# A helical minibinder against a GIY-YIG nuclease family protein

The target was a GIY-YIG nuclease family protein, or possibly one domain of it, and the starting design was a 63-residue minibinder. All structures and binding effects described here were computed, not measured, and may be mistaken.

Target sequence: MNNFVEITSRIGRMYQDFLISGKGSGDIIEEIDKLSAELRRNGCVNSIFFETLLKQGFMFDMINYNKVAPSASQKSYVYVLHAEDSGLTKIGFSRRVNKRISEISRMSGGKLNLIAKIPADRELETKLHQKYYNYRSHGEWFSLNRCHLKELKEMPGNELK

Starting design: SKELLEEEKKGVKKFKQYLMDGLQERYDNTTSEEEKKMAIMSAKKLRKQLKLFIKFIEEQIEQ

The two are predicted to dock like this:
């Protein structure tokens, strides 16, 4: 089975998380090394070139990210949105929840209700995605019932409660 | 093989999508003008490099 797209999607997501939060820089280097080994096992022709490009790009971004004095109080959130038109619930992660909601609203066109906004890192998003794994519809959207929404609304740290 | 090179191209395109989305979110979610400038710089550098890599893979497919 060819795992190339799955492997690159995983490293892409980890790199994306770094670009958003500044966390996980050591993890990305380790994943690039694993990616290179797995690509070679699968006969990837361009594995060394891709590895080099990733490492050079990551080093550039890490150096420039560390030069910027990030906001010391910069918070990130796990947020929970209920879409009235579909009945689906998104569990997502952002530093700018209101801006992210506006983007999602433009794409969907329907009414979105913010159920929860919890100061957290991405690990909470991952934990909640695992908790509700069996109710996933697609991507980060879940077919959650009223009891599930109540659980999320009542989570410790929810700023909307 | 051609099939493997097509999968490599697909993977690089997917990776590019994740990076561009992340840079857009960083740009949109910061009040720091320095962070905005750095997101633009990163986007320009990465887009150029990934485009060239995709083209290189496409040339290998055509050989």
């Amino acid at each position: 089975m060819n795992n190339f797209v799955e492997i690159t999607s995983r490293i892409g997501r980890m790199y994306q998380d770094f670009l958003i939060s500044g966390k996980g820089s050591g993890d990305i280097i380790e994943e690039i090394d694993k990616l290179s080994a797995e690509l070679r096992r699968n006969g990837c022709v361009n594995s060394i070139f891709f590895e080099t490009l990733l490492k050079q790009g990551f080093m550039f971004d890490m150096i420039n990210y560390n030069k910027v004095a990030p906001s010391a109080s910069q918070k990130s959130y796990v947020y929970v949105l209920h879409a009235e038109d579909s009945g689906l619930t998104k569990i997502g992660f952002s530093r700018r929840v209101n801006k992210r909601i506006s983007e999602i609203s433009r794409m969907s066109g329907g009414k979105l209700n913010l159920i929860a906004k919890i100061p957290a890192d991405r690990e909470l998003e991952t934990k909640l995605h695992q908790k509700y794994y069996n109710y996933r519809s697609h991507g980060e959207w879940f077919s959650l019932n009223r009891c599930h929404l109540k659980e999320l609304k009542e989570m410790p740290g929810n700023e909307l409660k | 093989s051609k099939e493997l090179l097509e999968e490599e191209k697909k993977g690089v395109k997917k990776f590019k999508q994740y990076l561009m989305d992340g840079l857009q979110e960083r740009y949109d979610n910061t009040t720091s003008e320095e962070e905005k400038k750095m997101a633009i710089m990163s986007a320009k550098k990465l887009r150029k490099q990934l485009k060239l890599f995709i083209k290189f893979i496409e040339e290998q497919i055509e050989q």

The binder laid two helices against a largely helical face of the target. On helix 1, Glu8 hydrogen-bonded to the target's loop at Val45 and Asn46, Phe15 rested against target Ile11, Gly12, Tyr15, Phe50 and Leu54, and Tyr18 lay along target Ser9, Gly12, Arg13 and Gln16. On helix 2, Ser42 hydrogen-bonded to target Asp61, Phe53 sat against target Asn46, Phe49, Phe50 and Leu53, and Gln60 hydrogen-bonded to target Asn46.

Every replacement was made in the binder. Each variant was built on, and compared with, the best design so far, called the incumbent.

## Helix 2 and the target's Phe49 patch

The first variant changed leucine 19 to isoleucine, threonine 31 to glutamate and phenylalanine 53 to leucine. It gave a predicted gain and became the incumbent. Ile19 kept the contact with target Tyr15 and added target Leu19, while loop position 31 made no lasting contact before or after. The binder's new Leu53 touched the same residues as the phenylalanine, so a smaller hydrophobic side chain could evidently cover that patch. No replacement could be credited individually.

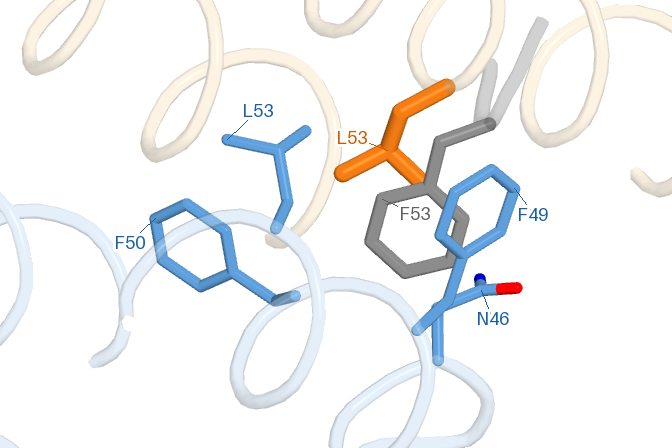
Phenylalanine 53 to leucine beside target Asn46, Phe49, Phe50 and Leu53, with the old side chain gray, the new one orange and target residues blue. Dashes in these pictures mark polar contacts in a single prediction; the description keeps to bonds found in a majority of the models.

Changing glutamine 60 to glutamate weakened the modelled interaction. The hydrogen bond to target Asn46 survived, but binder Leu5 lost target Val45. A negative charge may have been unwelcome where the binder's Glu8 already engaged the same asparagine.

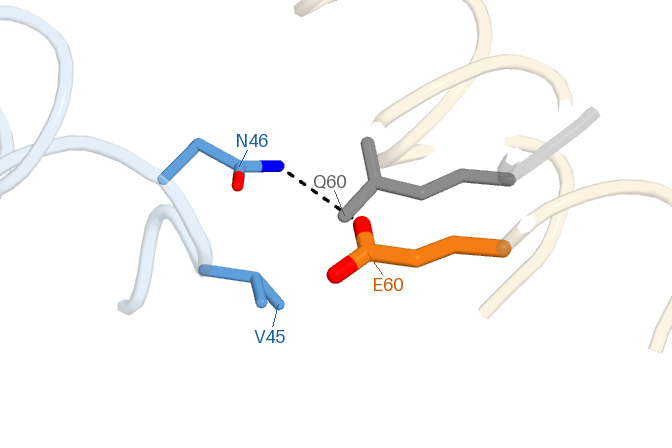
Glutamine 60 to glutamate, with target Val45 and Asn46.

Methionine 41 to glutamate, together with phenylalanine 56 to alanine, was predicted to be beneficial, and both were carried forward. Glu41 leaned on target Phe60 as the methionine had. Ala56 only grazed target Phe49, against which the phenylalanine had rested, and the binder's Leu53 lost touch with the target's Leu53. These contacts did not explain the gain.

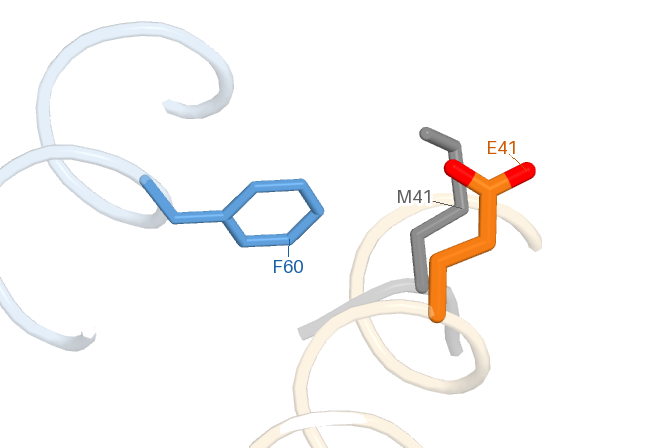
Methionine 41 to glutamate, with target Phe60.

Leucine 53 to serine brought a large predicted loss. The leucine had covered target Asn46, Phe49 and Phe50, whereas serine reached only Phe49. Binder Glu8 also lost its hold on target Val45. A small polar side chain probably left the aromatic patch poorly covered.

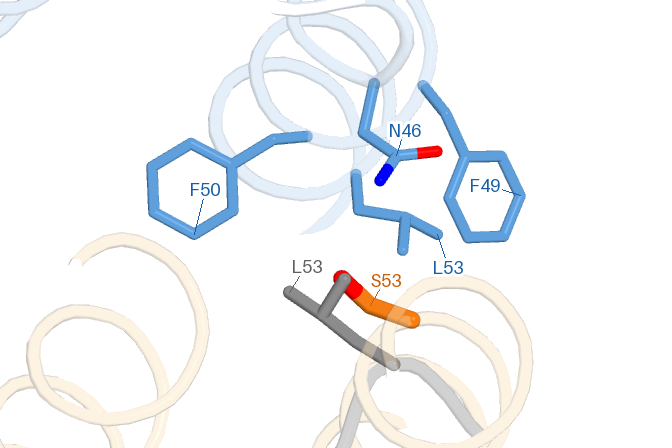
Leucine 53 to serine, with target Asn46, Phe49, Phe50 and Leu53.

## The middle of the two helices

Tyrosine 18 to leucine was predicted to be neutral, and the incumbent kept its tyrosine. Leucine lay against the same target residues, Ser9, Gly12 and Arg13, and retained the backbone hydrogen bond to Gln16. The position seemed able to do its job without an aromatic ring or a hydroxyl.

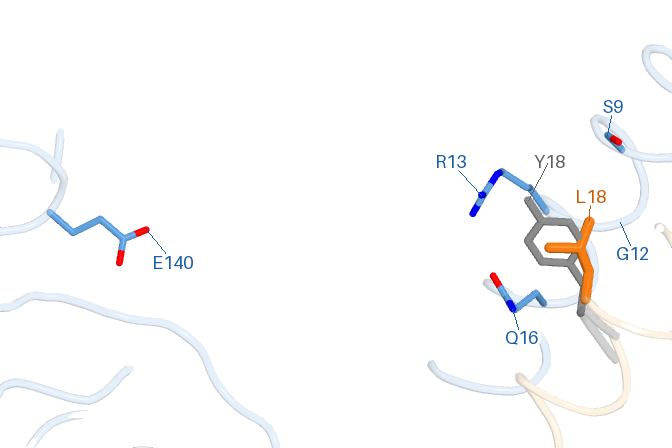
Tyrosine 18 to leucine, with target Ser9, Gly12, Arg13 and Gln16.

With leucine 46 changed to lysine, predicted affinity was higher, and this variant became the incumbent. The leucine had only brushed target Tyr15, Leu53, Gly57 and Asp61. Lysine settled against Tyr15 and Gly57, hydrogen-bonded to the Gly57 backbone and formed a salt bridge with Asp61. Its long carbon chain and charged tip probably suited a site with nonpolar surface next to an acid. Nearby, binder Gln49 gained a hydrogen bond to target Gln56.

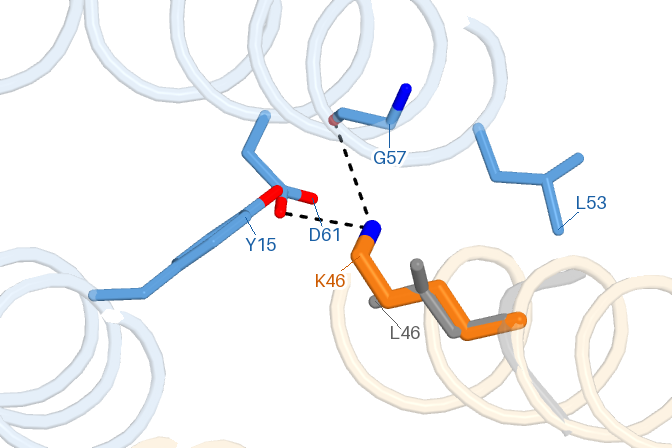
Leucine 46 to lysine, with target Tyr15, Leu53, Gly57 and Asp61.

## Around the target's Val45–Asn46 loop

Glutamate 8 to glutamine, paired with glutamine 60 to glutamate, made the modelled interaction much weaker. Glu8 had touched target Phe4, Cys44 and Val45 and hydrogen-bonded to the backbone of Val45 and Asn46, as well as to the Asn46 side chain. Gln8 kept only Phe4, while Glu60 still bonded to Asn46. A carboxylate can accept hydrogen bonds on both oxygens, which an amide cannot, and this may explain the release of the loop. Glu60 had already been unfavorable alone, however, and could have shared the cost.

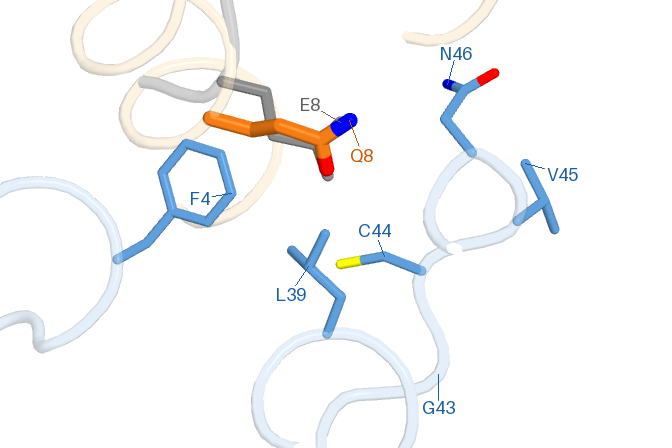
Glutamate 8 to glutamine, with target Phe4, Cys44, Val45 and Asn46.

The next variant combined glutamate 8 to asparagine, isoleucine 19 to leucine and glutamine 60 to glutamate. Predicted affinity was far lower. Asn8, shorter and uncharged, likewise touched only target Phe4. The restored leucine kept target Tyr15 but lost target Leu19, and Glu60 rested on target Val45 without bonding to Asn46. Neither position 8 nor position 60 now hydrogen-bonded to the loop, a plausible source of the loss.

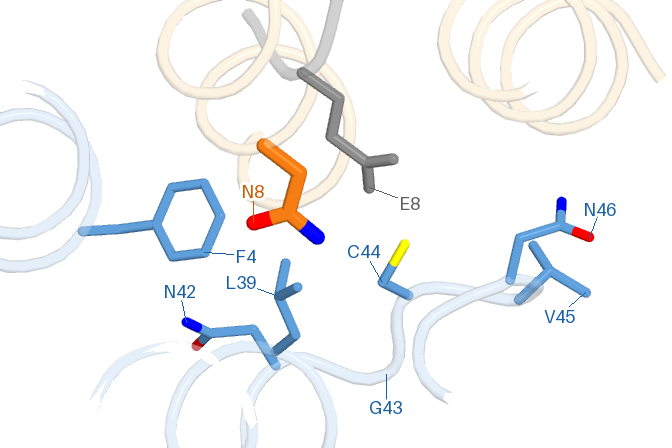
Glutamate 8 to asparagine, with target Phe4, Cys44, Val45 and Asn46.

Glutamate 25 to aspartate, alanine 56 to proline and glutamine 60 to serine were together predicted to be deleterious. Asp25 stayed on target Ile20 and gained a salt bridge with Arg95. Pro56 skimmed target Asn46 instead of Phe49, and Ser60 made no lasting contact. Binder Glu8 also lost its bond to the Asn46 side chain. The weakened grip on the loop, or proline's tendency to distort a helix, may have outweighed the salt bridge.

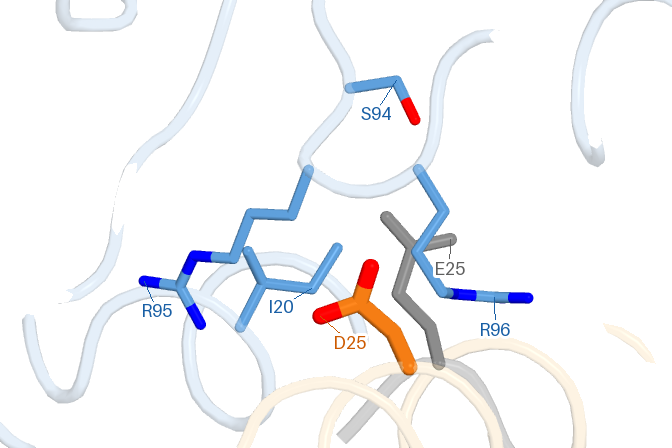
Glutamate 25 to aspartate, with target Ile20, Arg95 and Arg96.

## Along the target's first helix and its Phe60–Val68 surface

Glycine 11 to alanine, methionine 38 to tyrosine and glutamine 49 to asparagine strengthened the modelled interaction, and all three entered the incumbent. Ala11 kept the backbone hydrogen bond to target Thr8 and added packing against Phe4, Val5 and Thr8. Alanine also favors a helix more than glycine does. Met38 had touched target Asn64 and Lys67, whereas Tyr38 spread over Phe60, Asp61, Asn64 and Val68 and hydrogen-bonded to Asp61. Asn49 stayed on target Leu53 but gave up the bond to Gln56. Alanine and tyrosine were both plausible contributors, though neither was tested alone.

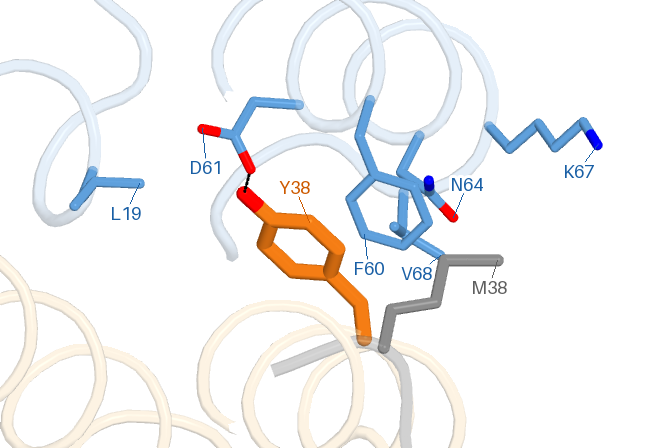
Methionine 38 to tyrosine, with target Phe60, Asp61, Asn64, Lys67 and Val68.

A large predicted loss followed alanine 11 to proline with glutamine 60 to tyrosine. Pro11 lost all of alanine's contacts, and Tyr60 traded the hydrogen bond to target Asn46 for packing on Phe4, Asn42 and Cys44. The binder shifted, with its Leu4 and Glu7 leaving target Phe4 and its Leu5 leaving Val45. Either a proline within helix 1 or a bulky ring by the loop could have displaced it.

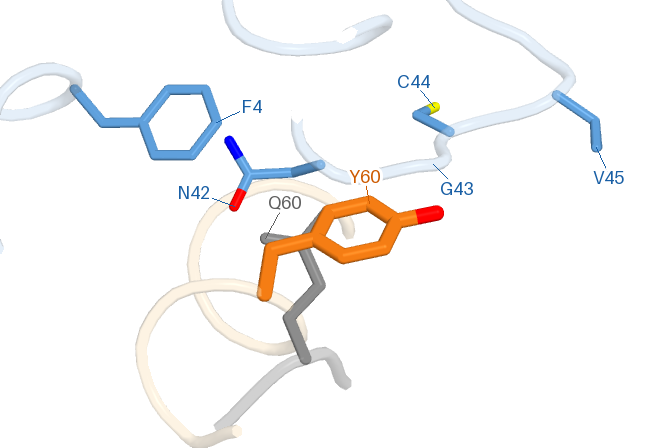
Alanine 11 to proline and glutamine 60 to tyrosine, shown at position 60 with target Phe4, Asn42, Cys44 and Val45 and the old binder laid onto the new pose.

Leucine 23 to methionine lowered predicted affinity. Both side chains rested on target Leu19, so the local contacts offered no explanation. Farther away, binder Lys46 lost its hydrogen bond to the backbone of target Gly57, which may have contributed.

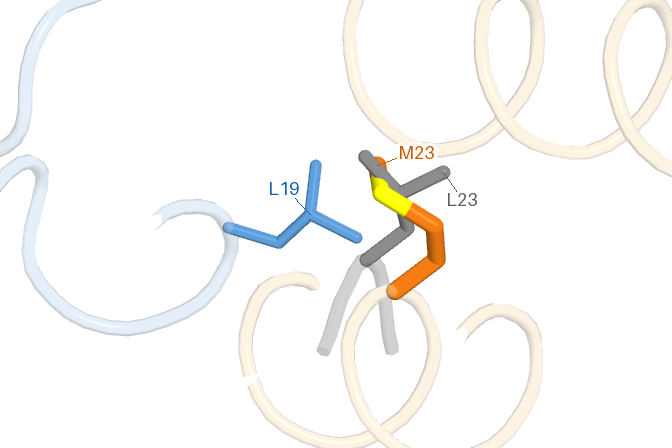
Leucine 23 to methionine, with target Leu19.

Tyrosine 18 to asparagine, serine 42 to tryptophan and lysine 45 to tyrosine came out together as a predicted loss. Asn18 touched target Gly12 and bonded to Gln16 but no longer covered Ser9 or Arg13. Trp42 kept the serine's contacts with target Phe60 and Asp61 and added Leu19, Asn64, Tyr65 and Val68. Tyr45 lay on Phe60 as the lysine had. The binder shifted, and the start of helix 1 lost contacts with target Phe4 and Val45. The tryptophan's extra packing may have come at the expense of the fit elsewhere.

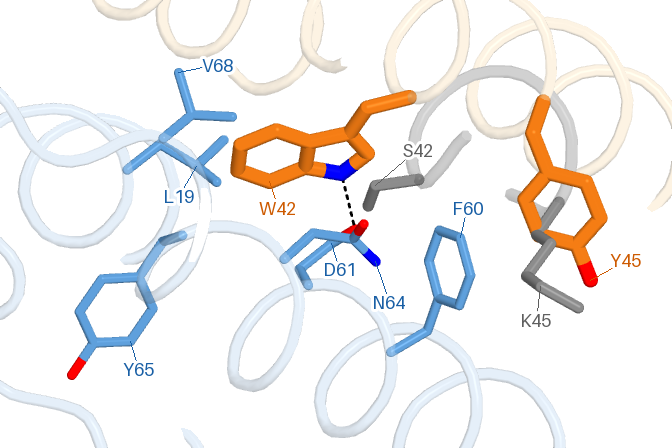
Serine 42 to tryptophan and lysine 45 to tyrosine, with target Leu19, Phe60, Asp61, Asn64, Tyr65 and Val68.

## Where both helices approach the target's Phe4

Leucine 53 to tryptophan was predicted to be strongly deleterious. Tryptophan kept target Phe50 but exchanged Asn46, Phe49 and Leu53 for Phe4 and Leu54. Binder Leu4, Leu5 and Glu7 lost their contacts. The double ring was probably too big for the space that leucine filled. With the serine result, this suggested that both size and hydrophobicity mattered here.

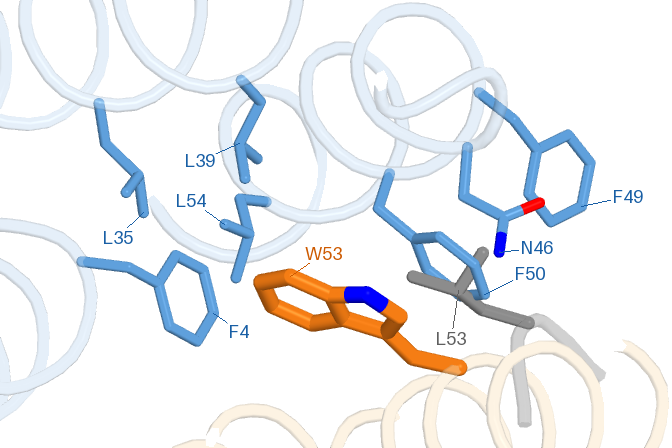
Leucine 53 to tryptophan, with target Phe4, Asn46, Phe49, Phe50 and Leu54.

The modelled interaction became far weaker with alanine 11 to serine, serine 42 to leucine and isoleucine 57 to methionine. Ser11 retained only target Val5. Leu42 stayed on target Phe60 but had no hydroxyl to bond with Asp61. Met57 reached target Thr8 and Phe50, where isoleucine had merely grazed Asn46. The binder shifted, again losing contacts at the start of helix 1, and the cost could not be assigned to one replacement.

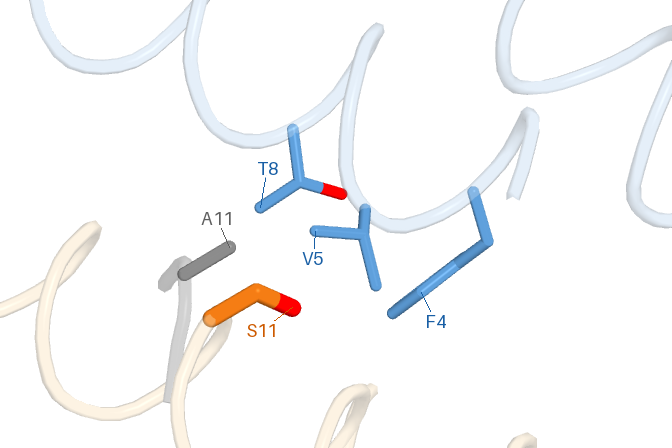
Alanine 11 to serine, with target Phe4, Val5 and Thr8 and the old binder laid onto the new pose.

Glutamine 60 to lysine produced a large predicted loss. Lysine lay against target Val45 and made no hydrogen bond to Asn46. Binder Glu8 lost its bond to the Val45 backbone, and Leu4 and Glu7 left target Phe4. Since both charges had fared worse here as single replacements, a neutral amide appeared to suit the site better.

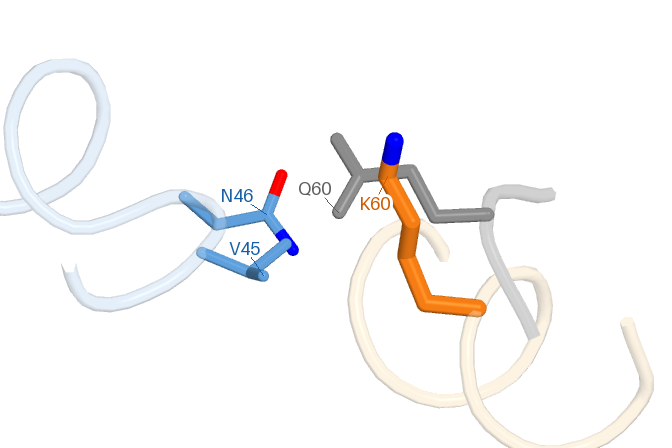
Glutamine 60 to lysine, with target Val45 and Asn46.

## The length of helix 1

For leucine 5 to histidine, predicted affinity was much lower. Leucine had rested on target Val45, but histidine found no stable partner. Binder Leu4 and Glu7 lost target Phe4, and Glu8 lost Cys44. A modest hydrophobic contact apparently helped seat this end of the helix, and the more polar ring did not substitute for it.

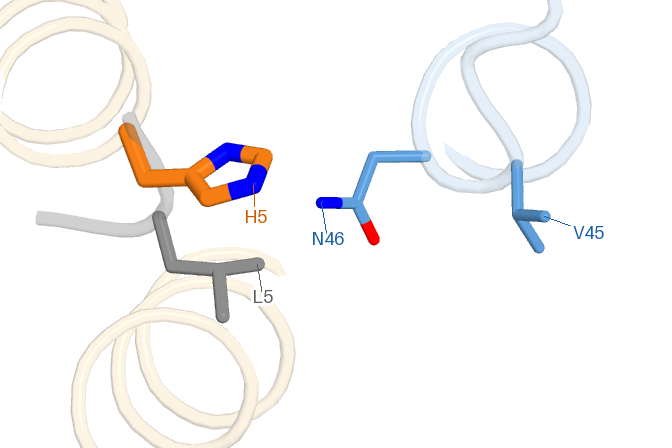
Leucine 5 to histidine, with target Val45 and Asn46.

Alanine 11 to serine, glycine 22 to histidine and glutamate 25 to tyrosine were jointly predicted to be highly deleterious. This time Ser11 kept all of alanine's contacts. His22 pressed against target Gln16, Leu19 and Ile20, which glycine had scarcely reached, while Tyr25 lost the glutamate's contacts with Ile20 and Arg96. Binder Tyr18 lost its backbone bond to Gln16, and Ile19 left target Leu19. Histidine may have crowded a close approach between helices, although no variant isolated it.

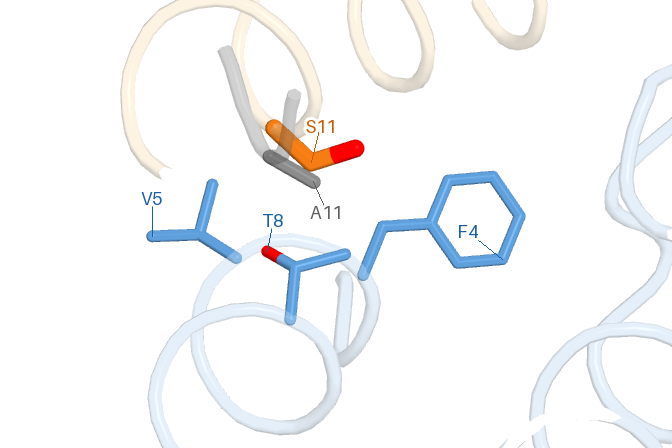
Alanine 11 to serine, with target Phe4, Val5 and Thr8.

Changing glutamate 7 to lysine made the modelled interaction weaker. Glutamate had leaned on target Phe4, whereas lysine only skimmed Phe4 and Val5. Binder Leu5 and Glu8 both lost target Val45. The replacement seemed to unsettle its neighbors at the loop, though the contacts showed no direct charge clash.

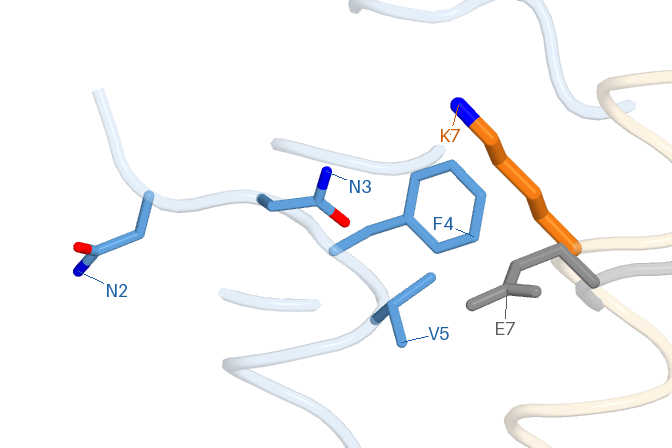
Glutamate 7 to lysine, with target Asn2, Asn3, Phe4 and Val5.

## The resulting design

The best design was the incumbent established by the variant that introduced Ala11, Tyr38 and Asn49. It also carried Ile19, Glu31, Glu41, Lys46, Leu53 and Ala56. Its predicted affinity was far higher than that of the starting design, and its interface was modelled with confidence.

Final design: SKELLEEEKKAVKKFKQYIMDGLQERYDNTESEEEKKYAIESAKKKRKNLKLLIKAIEEQIEQ

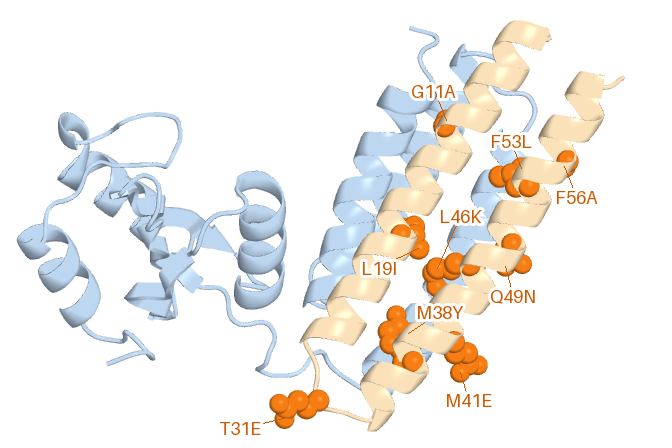
The whole final complex, with the target pale blue, the binder pale orange and the side chains that differ from the start as orange spheres.

## What this target wants from a binder

The predictions favored a close hold on target Phe4 and the Val45–Asn46 loop, through the binder's hydrophobic Leu5, Glu7, the carboxylate of Glu8 and the neutral amide of Gln60. Many of the large predicted losses disturbed this region, even when the replacement lay elsewhere.

In the hydrophobic center, they favored a medium-sized nonpolar residue such as leucine at binder position 53, over target Phe49 and Phe50. Binder Phe15 also packed on Phe50, but was never varied. Along the target's first helix, the best design used a small alanine at 11, isoleucine at 19 and leucine at 23, with tyrosine or leucine serving about equally at 18.

Around target Asp61, the predictions favored hydrogen-bond donors. Lysine at binder position 46 had the clearest support, as a single replacement that added a salt bridge. Ser42 and Tyr38 bonded to the same acid, though their individual contributions were not isolated.

The predictions argued against serine or tryptophan at 53, either charge at 60, histidine at 5, lysine at 7 and methionine at 23. On evidence from combined replacements only, they also discouraged amides at 8, proline within the helices and bulky side chains at 22 or 42. Extra contacts at one position generally did not pay when the rest of the binder lost its seating.